The target is a phage tail assembly protein from Pseudomonadota, or possibly one domain of it. Its site is mostly helical, with hydrophobic side chains among polar and charged ones.

Target sequence: MKEKQTTDGADLATNQPITLDVPIVRGTTQITEVTINKPNSGALRGTRLQALIETDVDSLIRVLPRITTPNLTAAEVANLDPADLYQLSQAVAIFFLPNSVRSDFLNS

The binder is a nanobody that starts as: QVQLVESGGGLVQAGGSLRLSCAASGSGVVFILRGWYRQAPGKQRELVAAILSGGLIRYGDFVKGRFTISRGNAKNTVYLQMNSLSVEDTAVYYCAAVVVDEDEPITLYWGQGTQVTVSS

Backbone model:
Amino acid sequence: MKEKQTTDGADLATNQPITLDVPIVRGTTQITEVTINKPNSGALRGTRLQALIETDVDSLIRVLPRITTPNLTAAEVANLDPADLYQLSQAVAIFFLPNSVRSDFLNS
Amino acid sequence: QVQLVESGGGLVQAGGSLRLSCAASGSGVVFILRGWYRQAPGKQRELVAAILSGGLIRYGDFVKGRFTISRGNAKNTVYLQMNSLSVEDTAVYYCAAVVVDEDEPITLYWGQGTQVTVSS
Repeated sequence: MKEKQTTDGADLATNQPITLDVPIVRGTTQITEVTINKPNSGALRGTRLQALIETDVDSLIRVLPRITTPNLTAAEVANLDPADLYQLSQAVAIFFLPNSVRSDFLNS
Repeated sequence: QVQLVESGGGLVQAGGSLRLSCAASGSGVVFILRGWYRQAPGKQRELVAAILSGGLIRYGDFVKGRFTISRGNAKNTVYLQMNSLSVEDTAVYYCAAVVVDEDEPITLYWGQGTQVTVSS
């Protein structure tokens, strides 16, 4: 099957912040929103792609610190509210989609 | 590696309903995405509905709550329930799947398409 999609700046410009149900406390401040950035191969080092897509918690604790804005620590990821962890994991999976279908999810 | 087989298309009167099915062949693969796209004559292929491995669902804007994507009891089948059909829904509907296999690049597969025709 031949497939073509124009890869433009839309994929990069449509990352939406994810609002956490349970804010992460850092001293006197809180993290209430987290953005998932497109991972590069370095961010995925030591992680099996299949495990990440299947929402393996150890894989998420390894990868999320490398691709979040603000950067979360591994400890913070390990202590995320389960609903927040799940929501972040879904955002990660979108970046593994081919360009032809990825934009359908980034604008939501 | 993966074959997708659609069924359930056909002719239906406006206001009616159809249920499309897509069965995937292949074992030991992980689906990142399964879904439905459509293409009417002279138009570009557009998203109808898709579901990610974790359950996140997206619908095309034109769906407006009329269609529902779901996964069957068997993990290899997805369904599209289409209600309140109008002539504007006439198109070829394609099943799509994005697959991860350990030693293969991530690959997008398409079915052969099933015709849906809505008569007034």

All structures and binding effects here come from computation, not measurement. Numbering runs sequentially along each chain rather than following an antibody scheme. Each trial mutates the incumbent, the best binder so far.

What follows from changing serine 53 to alanine and valine 100 to leucine? The CDR2 serine hydrogen-bonds to the backbone of target Ile53, and the CDR3 valine touches target Leu49. The pair ranks better and is kept. Alanine only grazes Ile53, while leucine adds target Gln50. Broader packing may outweigh the lost bond, but neither mutation is tested alone.

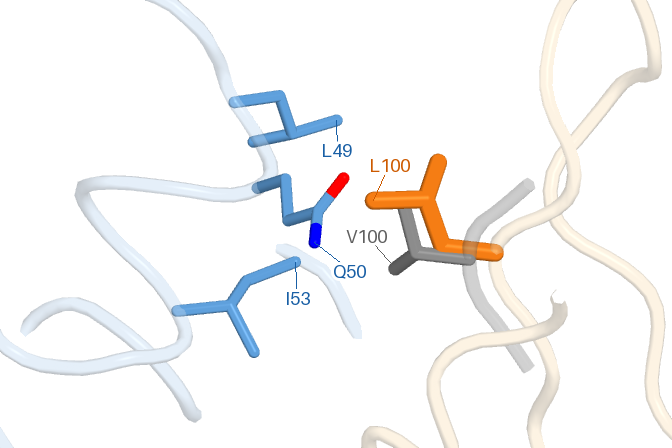
Valine 100 (gray) to leucine (orange), with target Leu49, Gln50 and Ile53 (blue). Throughout, dashed lines are the polar contacts of just the one model drawn; the text goes by what most predictions agree on, which may be fewer bonds.

How does glycine 54 to methionine fare? This CDR2 glycine bonds through its backbone to target Tyr86. The mutation is predicted to weaken binding. Methionine lies against target Tyr86 and Ala93, but the bond disappears, as does one from binder Leu56 to target Gln90. A side chain here may disturb the loop's fit.

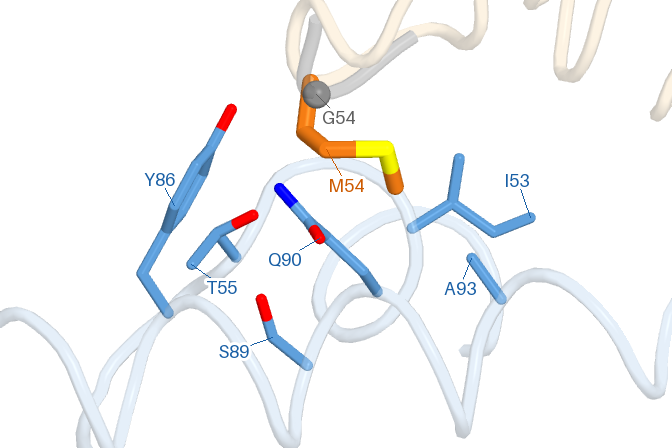
Glycine 54 to methionine, near target Tyr86, Gln90 and Ala93.

What about glycine 54 to lysine with isoleucine 106 to methionine? The glycine bonds to target Tyr86; the CDR3 isoleucine brushes target Phe96 and Pro98. This design ranks far worse. Lysine keeps the bond and reaches target Ile53 and Glu54, while methionine meets Ile53 and Phe96. These added contacts leave the drop unexplained.

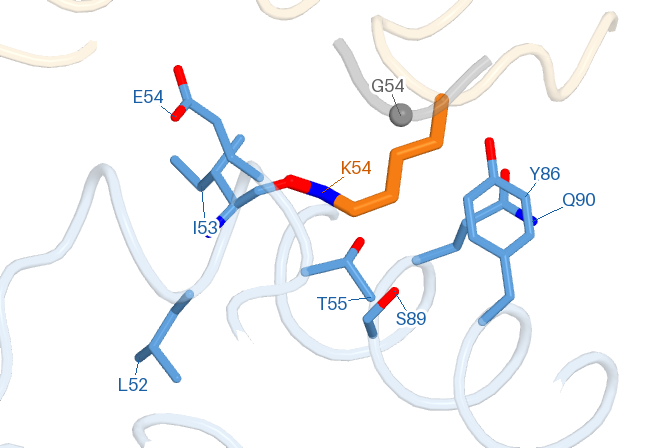
Glycine 54 to lysine, near target Ile53, Glu54 and Tyr86.

What does phenylalanine 31 to tyrosine do? This CDR1 ring has no lasting contact with the target. The ranking is about the same, and the incumbent stays. Tyrosine makes no steady contact either, so its hydroxyl probably finds no partner.

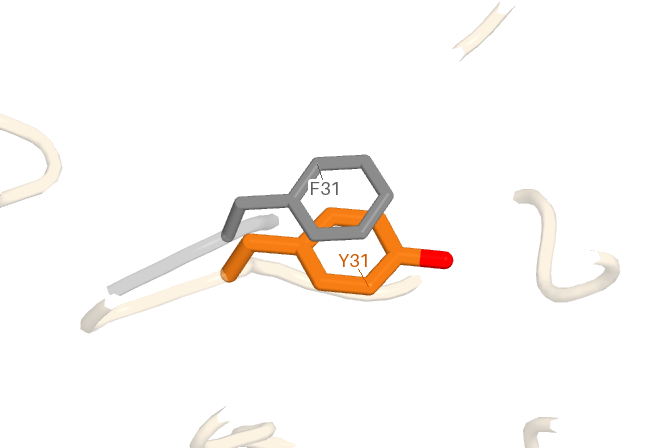
Phenylalanine 31 to tyrosine, with no target residue close enough to draw.

And proline 105 to arginine, at a CDR3 position without stable target contact? The mutant is predicted to bind more tightly and becomes the incumbent. Arginine also stays off the target, but binder Leu100, Glu104 and Ile106 gain contacts with target Ile53, Leu49 and Pro98, respectively. Removing proline's backbone constraint may let the loop settle more closely.

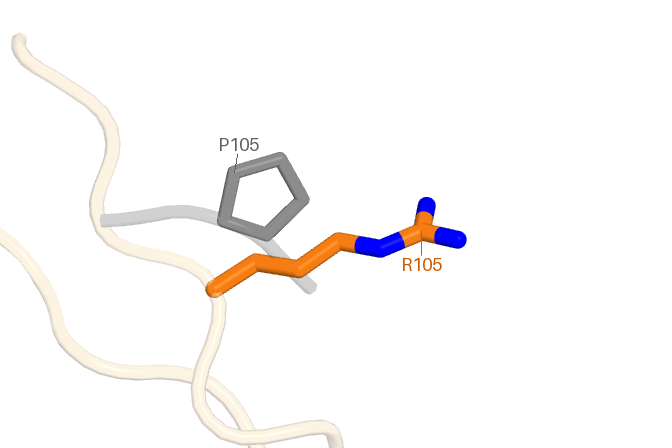
Proline 105 to arginine, with no target residue in drawing range.

How do leucine 56 to tyrosine and glutamate 104 to phenylalanine compare with that? The CDR2 leucine touches target Gln90 and bonds through its backbone to Tyr86; the glutamate rests on target Leu49 and bonds to its backbone. The calculation disfavors the pair. Tyrosine adds a backbone bond to Gln90 and contact with target Phe105, but the new phenylalanine loses hold of the target, which is the likelier cost.

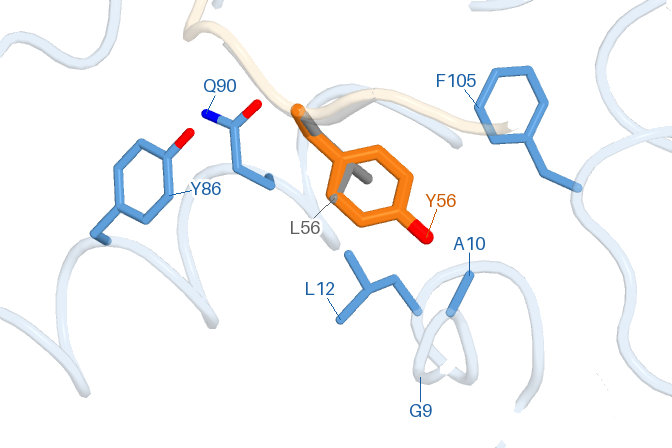
Leucine 56 to tyrosine near target Tyr86, Gln90 and Phe105, with the old binder overlaid on the new pose.

What comes of arginine 58 to methionine with isoleucine 106 to leucine? The CDR2 arginine bonds to the backbone of target Asp104 and lies against Phe105; the isoleucine touches target Phe96 and Pro98. The pair is expected to reduce affinity sharply. Only the Phe105 and Phe96 contacts survive, and binder Leu52 leaves target Leu97. Lost hydrogen bonding and looser packing may both contribute.

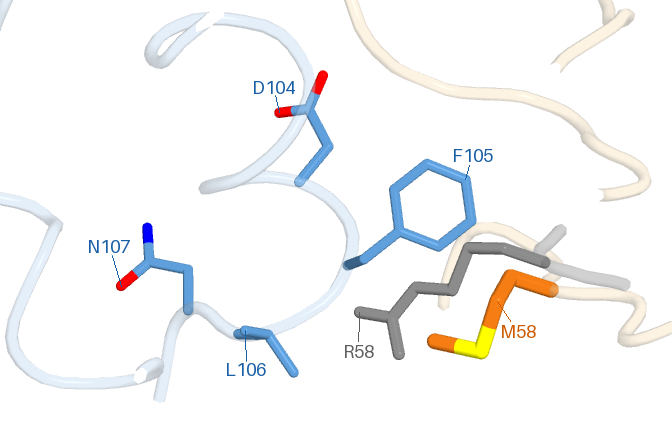
Arginine 58 to methionine, near target Asp104 and Phe105.

What if CDR1 takes valine 30 to asparagine and leucine 33 to arginine? The valine touches target Gln50, and the leucine sits against target Leu97 and Phe105. The result ranks far worse. No reliable binding arrangement emerges, so new contacts cannot be assigned. Placing a charge against hydrophobic residues is a plausible cause, though asparagine may contribute.

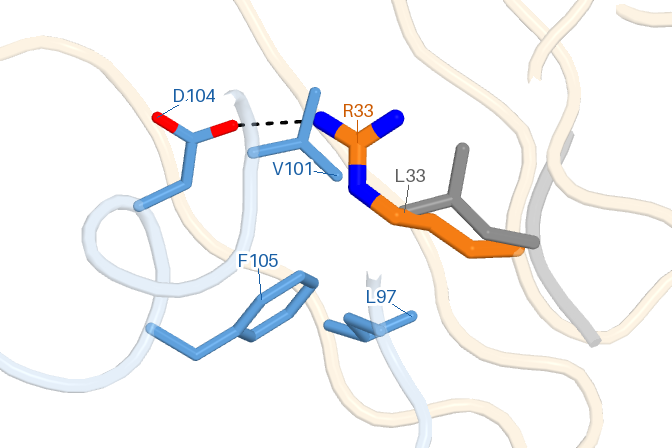
Leucine 33 to arginine, with target Leu97, Val101, Asp104 and Phe105.

How does glutamate 102 to aspartate turn out? This CDR3 residue has no steady target partner. Predicted binding is essentially unchanged, and the mutation is not kept. Aspartate likewise finds no partner, which may explain the indifference, although binder Arg58 loses its bond to target Asp104.

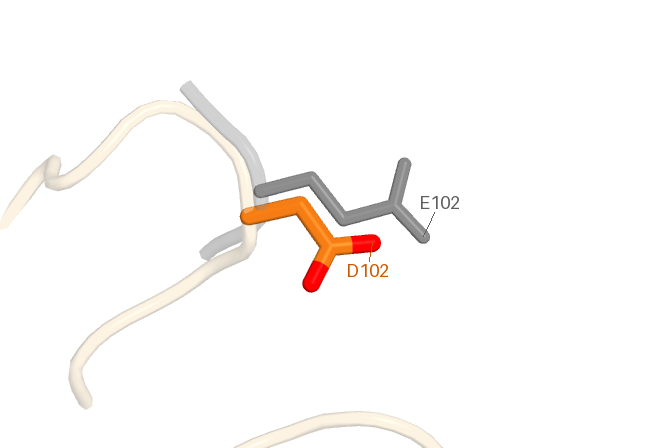
Glutamate 102 to aspartate, with no target residue near enough to show.

What happens with alanine 53 to serine, leucine 100 to valine and glutamate 104 to aspartate? On the target, the alanine grazes Ile53, the leucine covers Leu49, Gln50 and Ile53, and the glutamate holds Leu49. The trial ranks about level, leaving the incumbent in place. Serine still only grazes Ile53, valine trades Ile53 for a backbone bond to Gln50, and aspartate keeps Leu49 while forming a salt bridge with target Arg48. CDR1 gains contacts as binder Leu56 leaves target Gln90, so gains and losses may cancel.

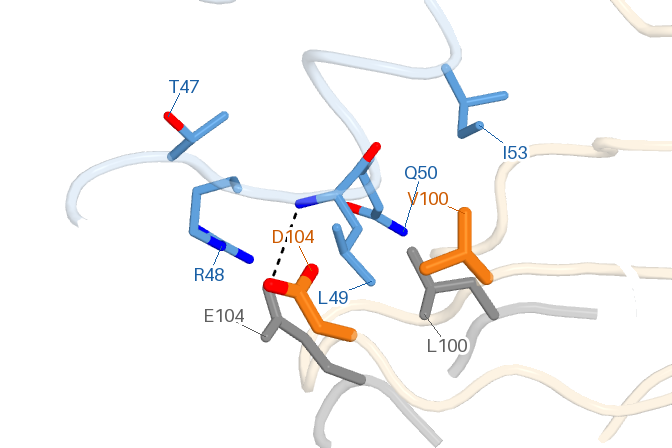
Leucine 100 to valine and glutamate 104 to aspartate, near target Arg48, Leu49, Gln50 and Ile53.

What about isoleucine 32 to leucine in CDR1 and leucine 52 to phenylalanine in CDR2? Both touch target Leu97, with the first also on Ile53 and the second on Phe105. The mutant is predicted to bind more weakly. The new residues add target Phe96 and Ile94, respectively, but binder Arg58 loses its bond to target Asp104. Reshaping the hydrophobic center may strain its surroundings.

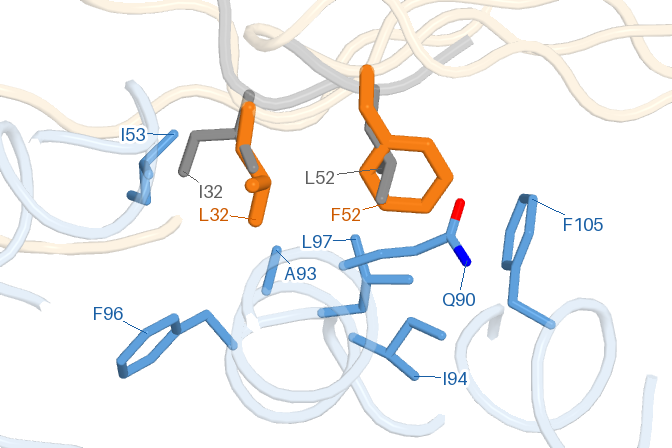
Leucine 52 to phenylalanine and isoleucine 32 to leucine, among target Ile94, Phe96, Leu97 and Phe105.

How does CDR2 respond to alanine 50 to glycine, leucine 52 to lysine and glycine 54 to leucine? The first two touch target Phe105, the leucine also meets Leu97, and the glycine bonds to target Tyr86. The calculation strongly disfavors this set. The new glycine scarcely reaches Phe105, lysine bonds to target Ser108 instead of packing, and the new leucine swaps Tyr86 for target Glu54. Uncovering Phe105 is probably part of the cost.

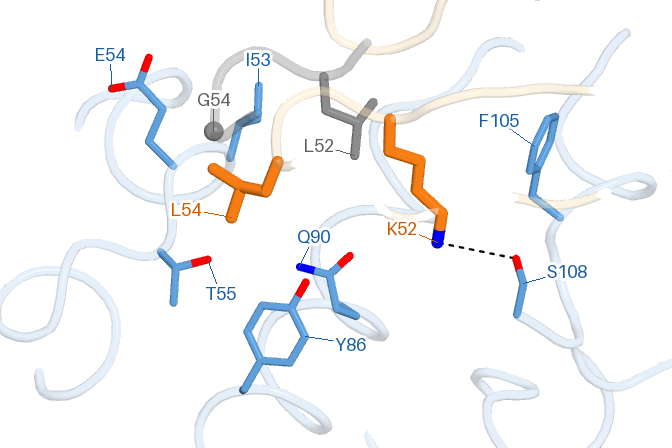
Leucine 52 to lysine and glycine 54 to leucine, near target Glu54, Tyr86, Phe105 and Ser108.

What results from glycine 54 to histidine with leucine 100 to asparagine? The glycine holds target Tyr86, and the leucine spans target Leu49, Gln50 and Ile53. Together they are predicted to weaken binding greatly. Histidine keeps the Tyr86 bond and adds others to target Ile53 and Thr55, while asparagine retains only Ile53. Crowding in CDR2 or lost packing in CDR3 could be responsible.

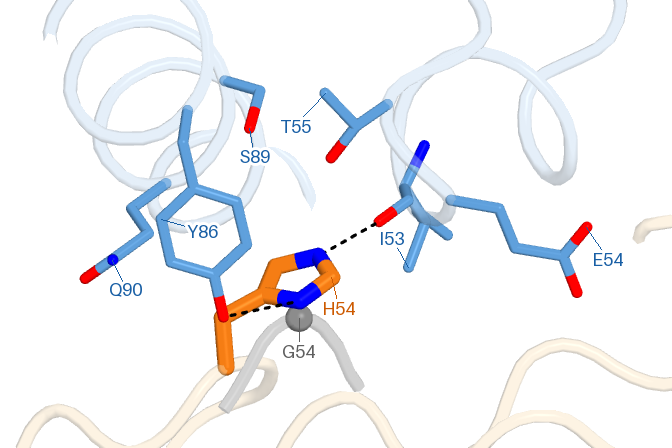
Glycine 54 to histidine, near target Ile53, Thr55, Tyr86 and Gln90.

How does phenylalanine 31 to tyrosine behave in this incumbent, where the ring still lacks a target partner? The ranking again hardly moves, and phenylalanine stays. Tyrosine makes no lasting contact, which probably explains the tie.

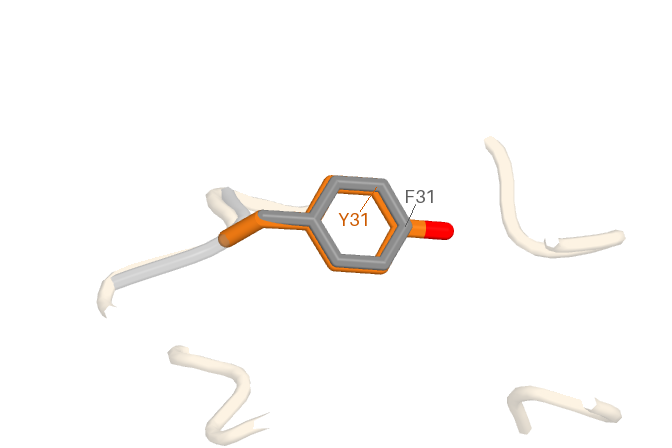
Phenylalanine 31 to tyrosine, with no target residue within drawing distance.

What does glutamate 104 to methionine do? The glutamate touches target Leu49 and bonds to its backbone. This mutation is expected to reduce affinity. Methionine preserves the packing but not the bond, suggesting that the carboxylate matters. That fits the earlier trials containing aspartate and phenylalanine here.

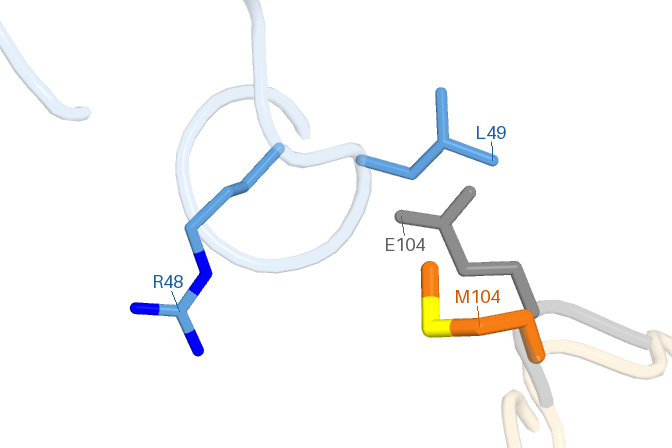
Glutamate 104 to methionine, beside target Arg48 and Leu49.

What follows from isoleucine 57 to lysine in CDR2, with leucine 100 to valine and glutamate 102 to aspartate? Only the leucine steadily touches the target, at Leu49, Gln50 and Ile53. The calculation favors the trio, which is carried forward. Lysine stays free and valine gives up Ile53, but the backbones of binder Val100 and Gly28 bond to target Gln50, and that of Asp102 to target Arg48. Binder Val30 gains target Ile53 and Glu54, while CDR2 sheds some packing. The backbone bonds may help, but no single mutation earns the credit: the valine and aspartate each appear in earlier ties.

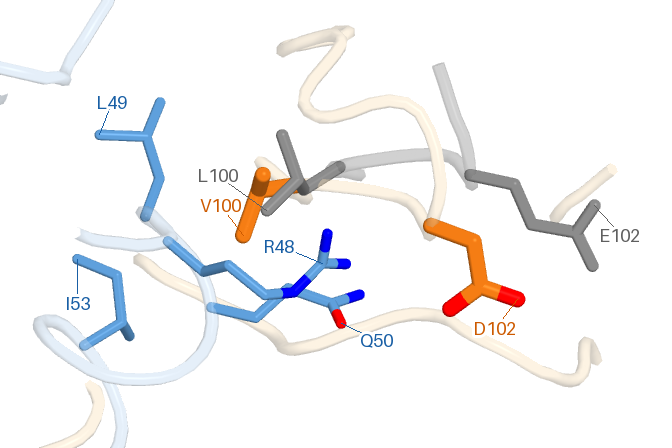
Leucine 100 to valine and glutamate 102 to aspartate, near target Arg48, Leu49, Gln50 and Ile53.

What about phenylalanine 31 to tyrosine with arginine 105 to proline? The ring now brushes target Ile53, and the arginine has no steady contact. The pair ranks far worse. Neither new residue engages the target, binder Gly28 and Asp101 lose backbone bonds to target Gln50, and binder Leu52 leaves target Ile94. Proline's rigidity is the likelier cause, since removing it helped earlier and tyrosine alone made little difference.

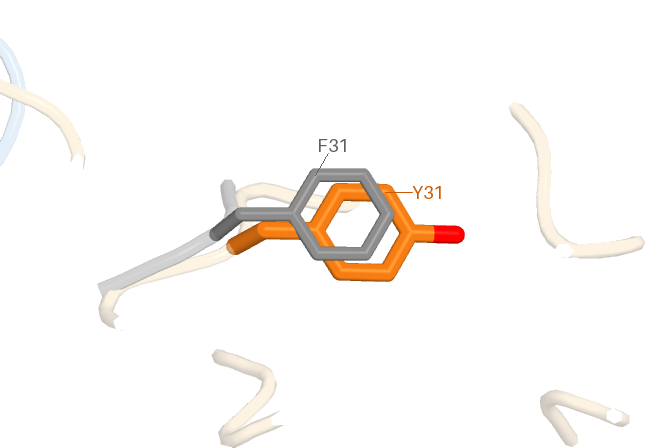
Phenylalanine 31 to tyrosine, with no target residue close enough to appear.

How do isoleucine 32 to methionine and arginine 58 to tyrosine fare? The CDR1 isoleucine sits against target Ile53 and Leu97, and the CDR2 arginine rests on target Phe105. The mutant is predicted to bind much more weakly, so the incumbent stays. Methionine keeps both partners and adds target Phe96, while tyrosine remains on Phe105. Binder Leu47 gains contact with that same ring, but binder Leu52 loses it. The new side chains may disturb the fit around the hydrophobic center, though the contacts do not explain so large a drop or show which mutation matters more.

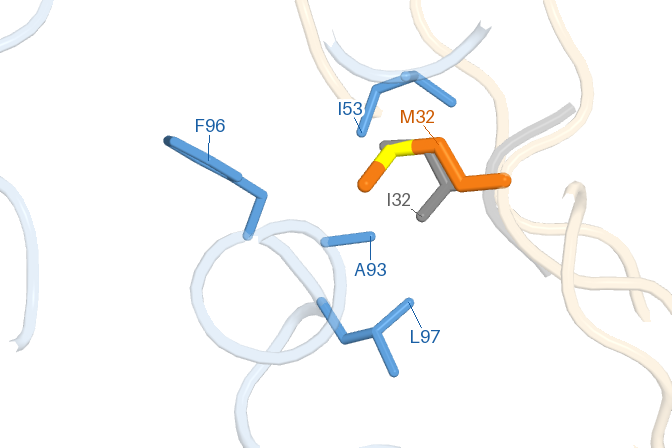
Isoleucine 32 to methionine, near target Ile53, Ala93, Phe96 and Leu97.

The best design overall ranks far better than the start. It carries serine 53 to alanine, isoleucine 57 to lysine, glutamate 102 to aspartate and proline 105 to arginine, with position 100 back at valine.

Its sequence is: QVQLVESGGGLVQAGGSLRLSCAASGSGVVFILRGWYRQAPGKQRELVAAILAGGLKRYGDFVKGRFTISRGNAKNTVYLQMNSLSVEDTAVYYCAAVVVDDDERITLYWGQGTQVTVSS

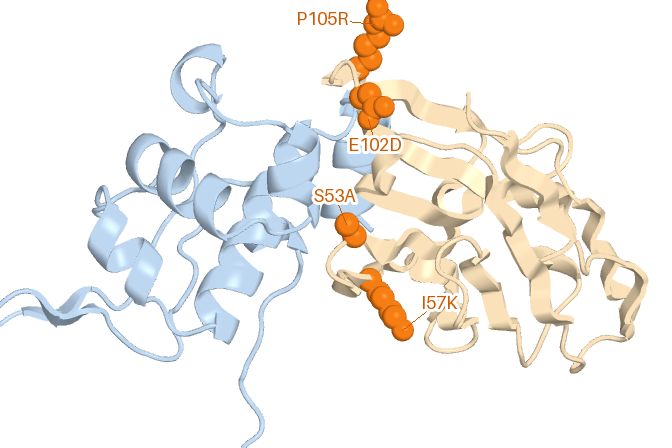
The final complex, with the target pale blue, the binder pale orange and side chains that differ from the start as orange spheres.

The predictions favor a binder that covers this target's hydrophobic residues with modest aliphatic side chains. Binder Ile32, Leu33, Ala50, Leu52 and Val98 gather around target Leu97 and Phe105, while binder Val30, Val100 and Ile106 cover the patch formed by target Leu49, Ile53 and Phe96. Around that core, the predictions favor backbone hydrogen bonds to target Arg48, Gln50, Tyr86 and Gln90. In the binder, they favor glycine at 54, an acidic side chain at 104 and arginine rather than proline at 105. Designs that put charge or extra bulk in the core, replace binder Arg58 or enlarge position 54 are disfavored, although most of that evidence comes from combined mutations.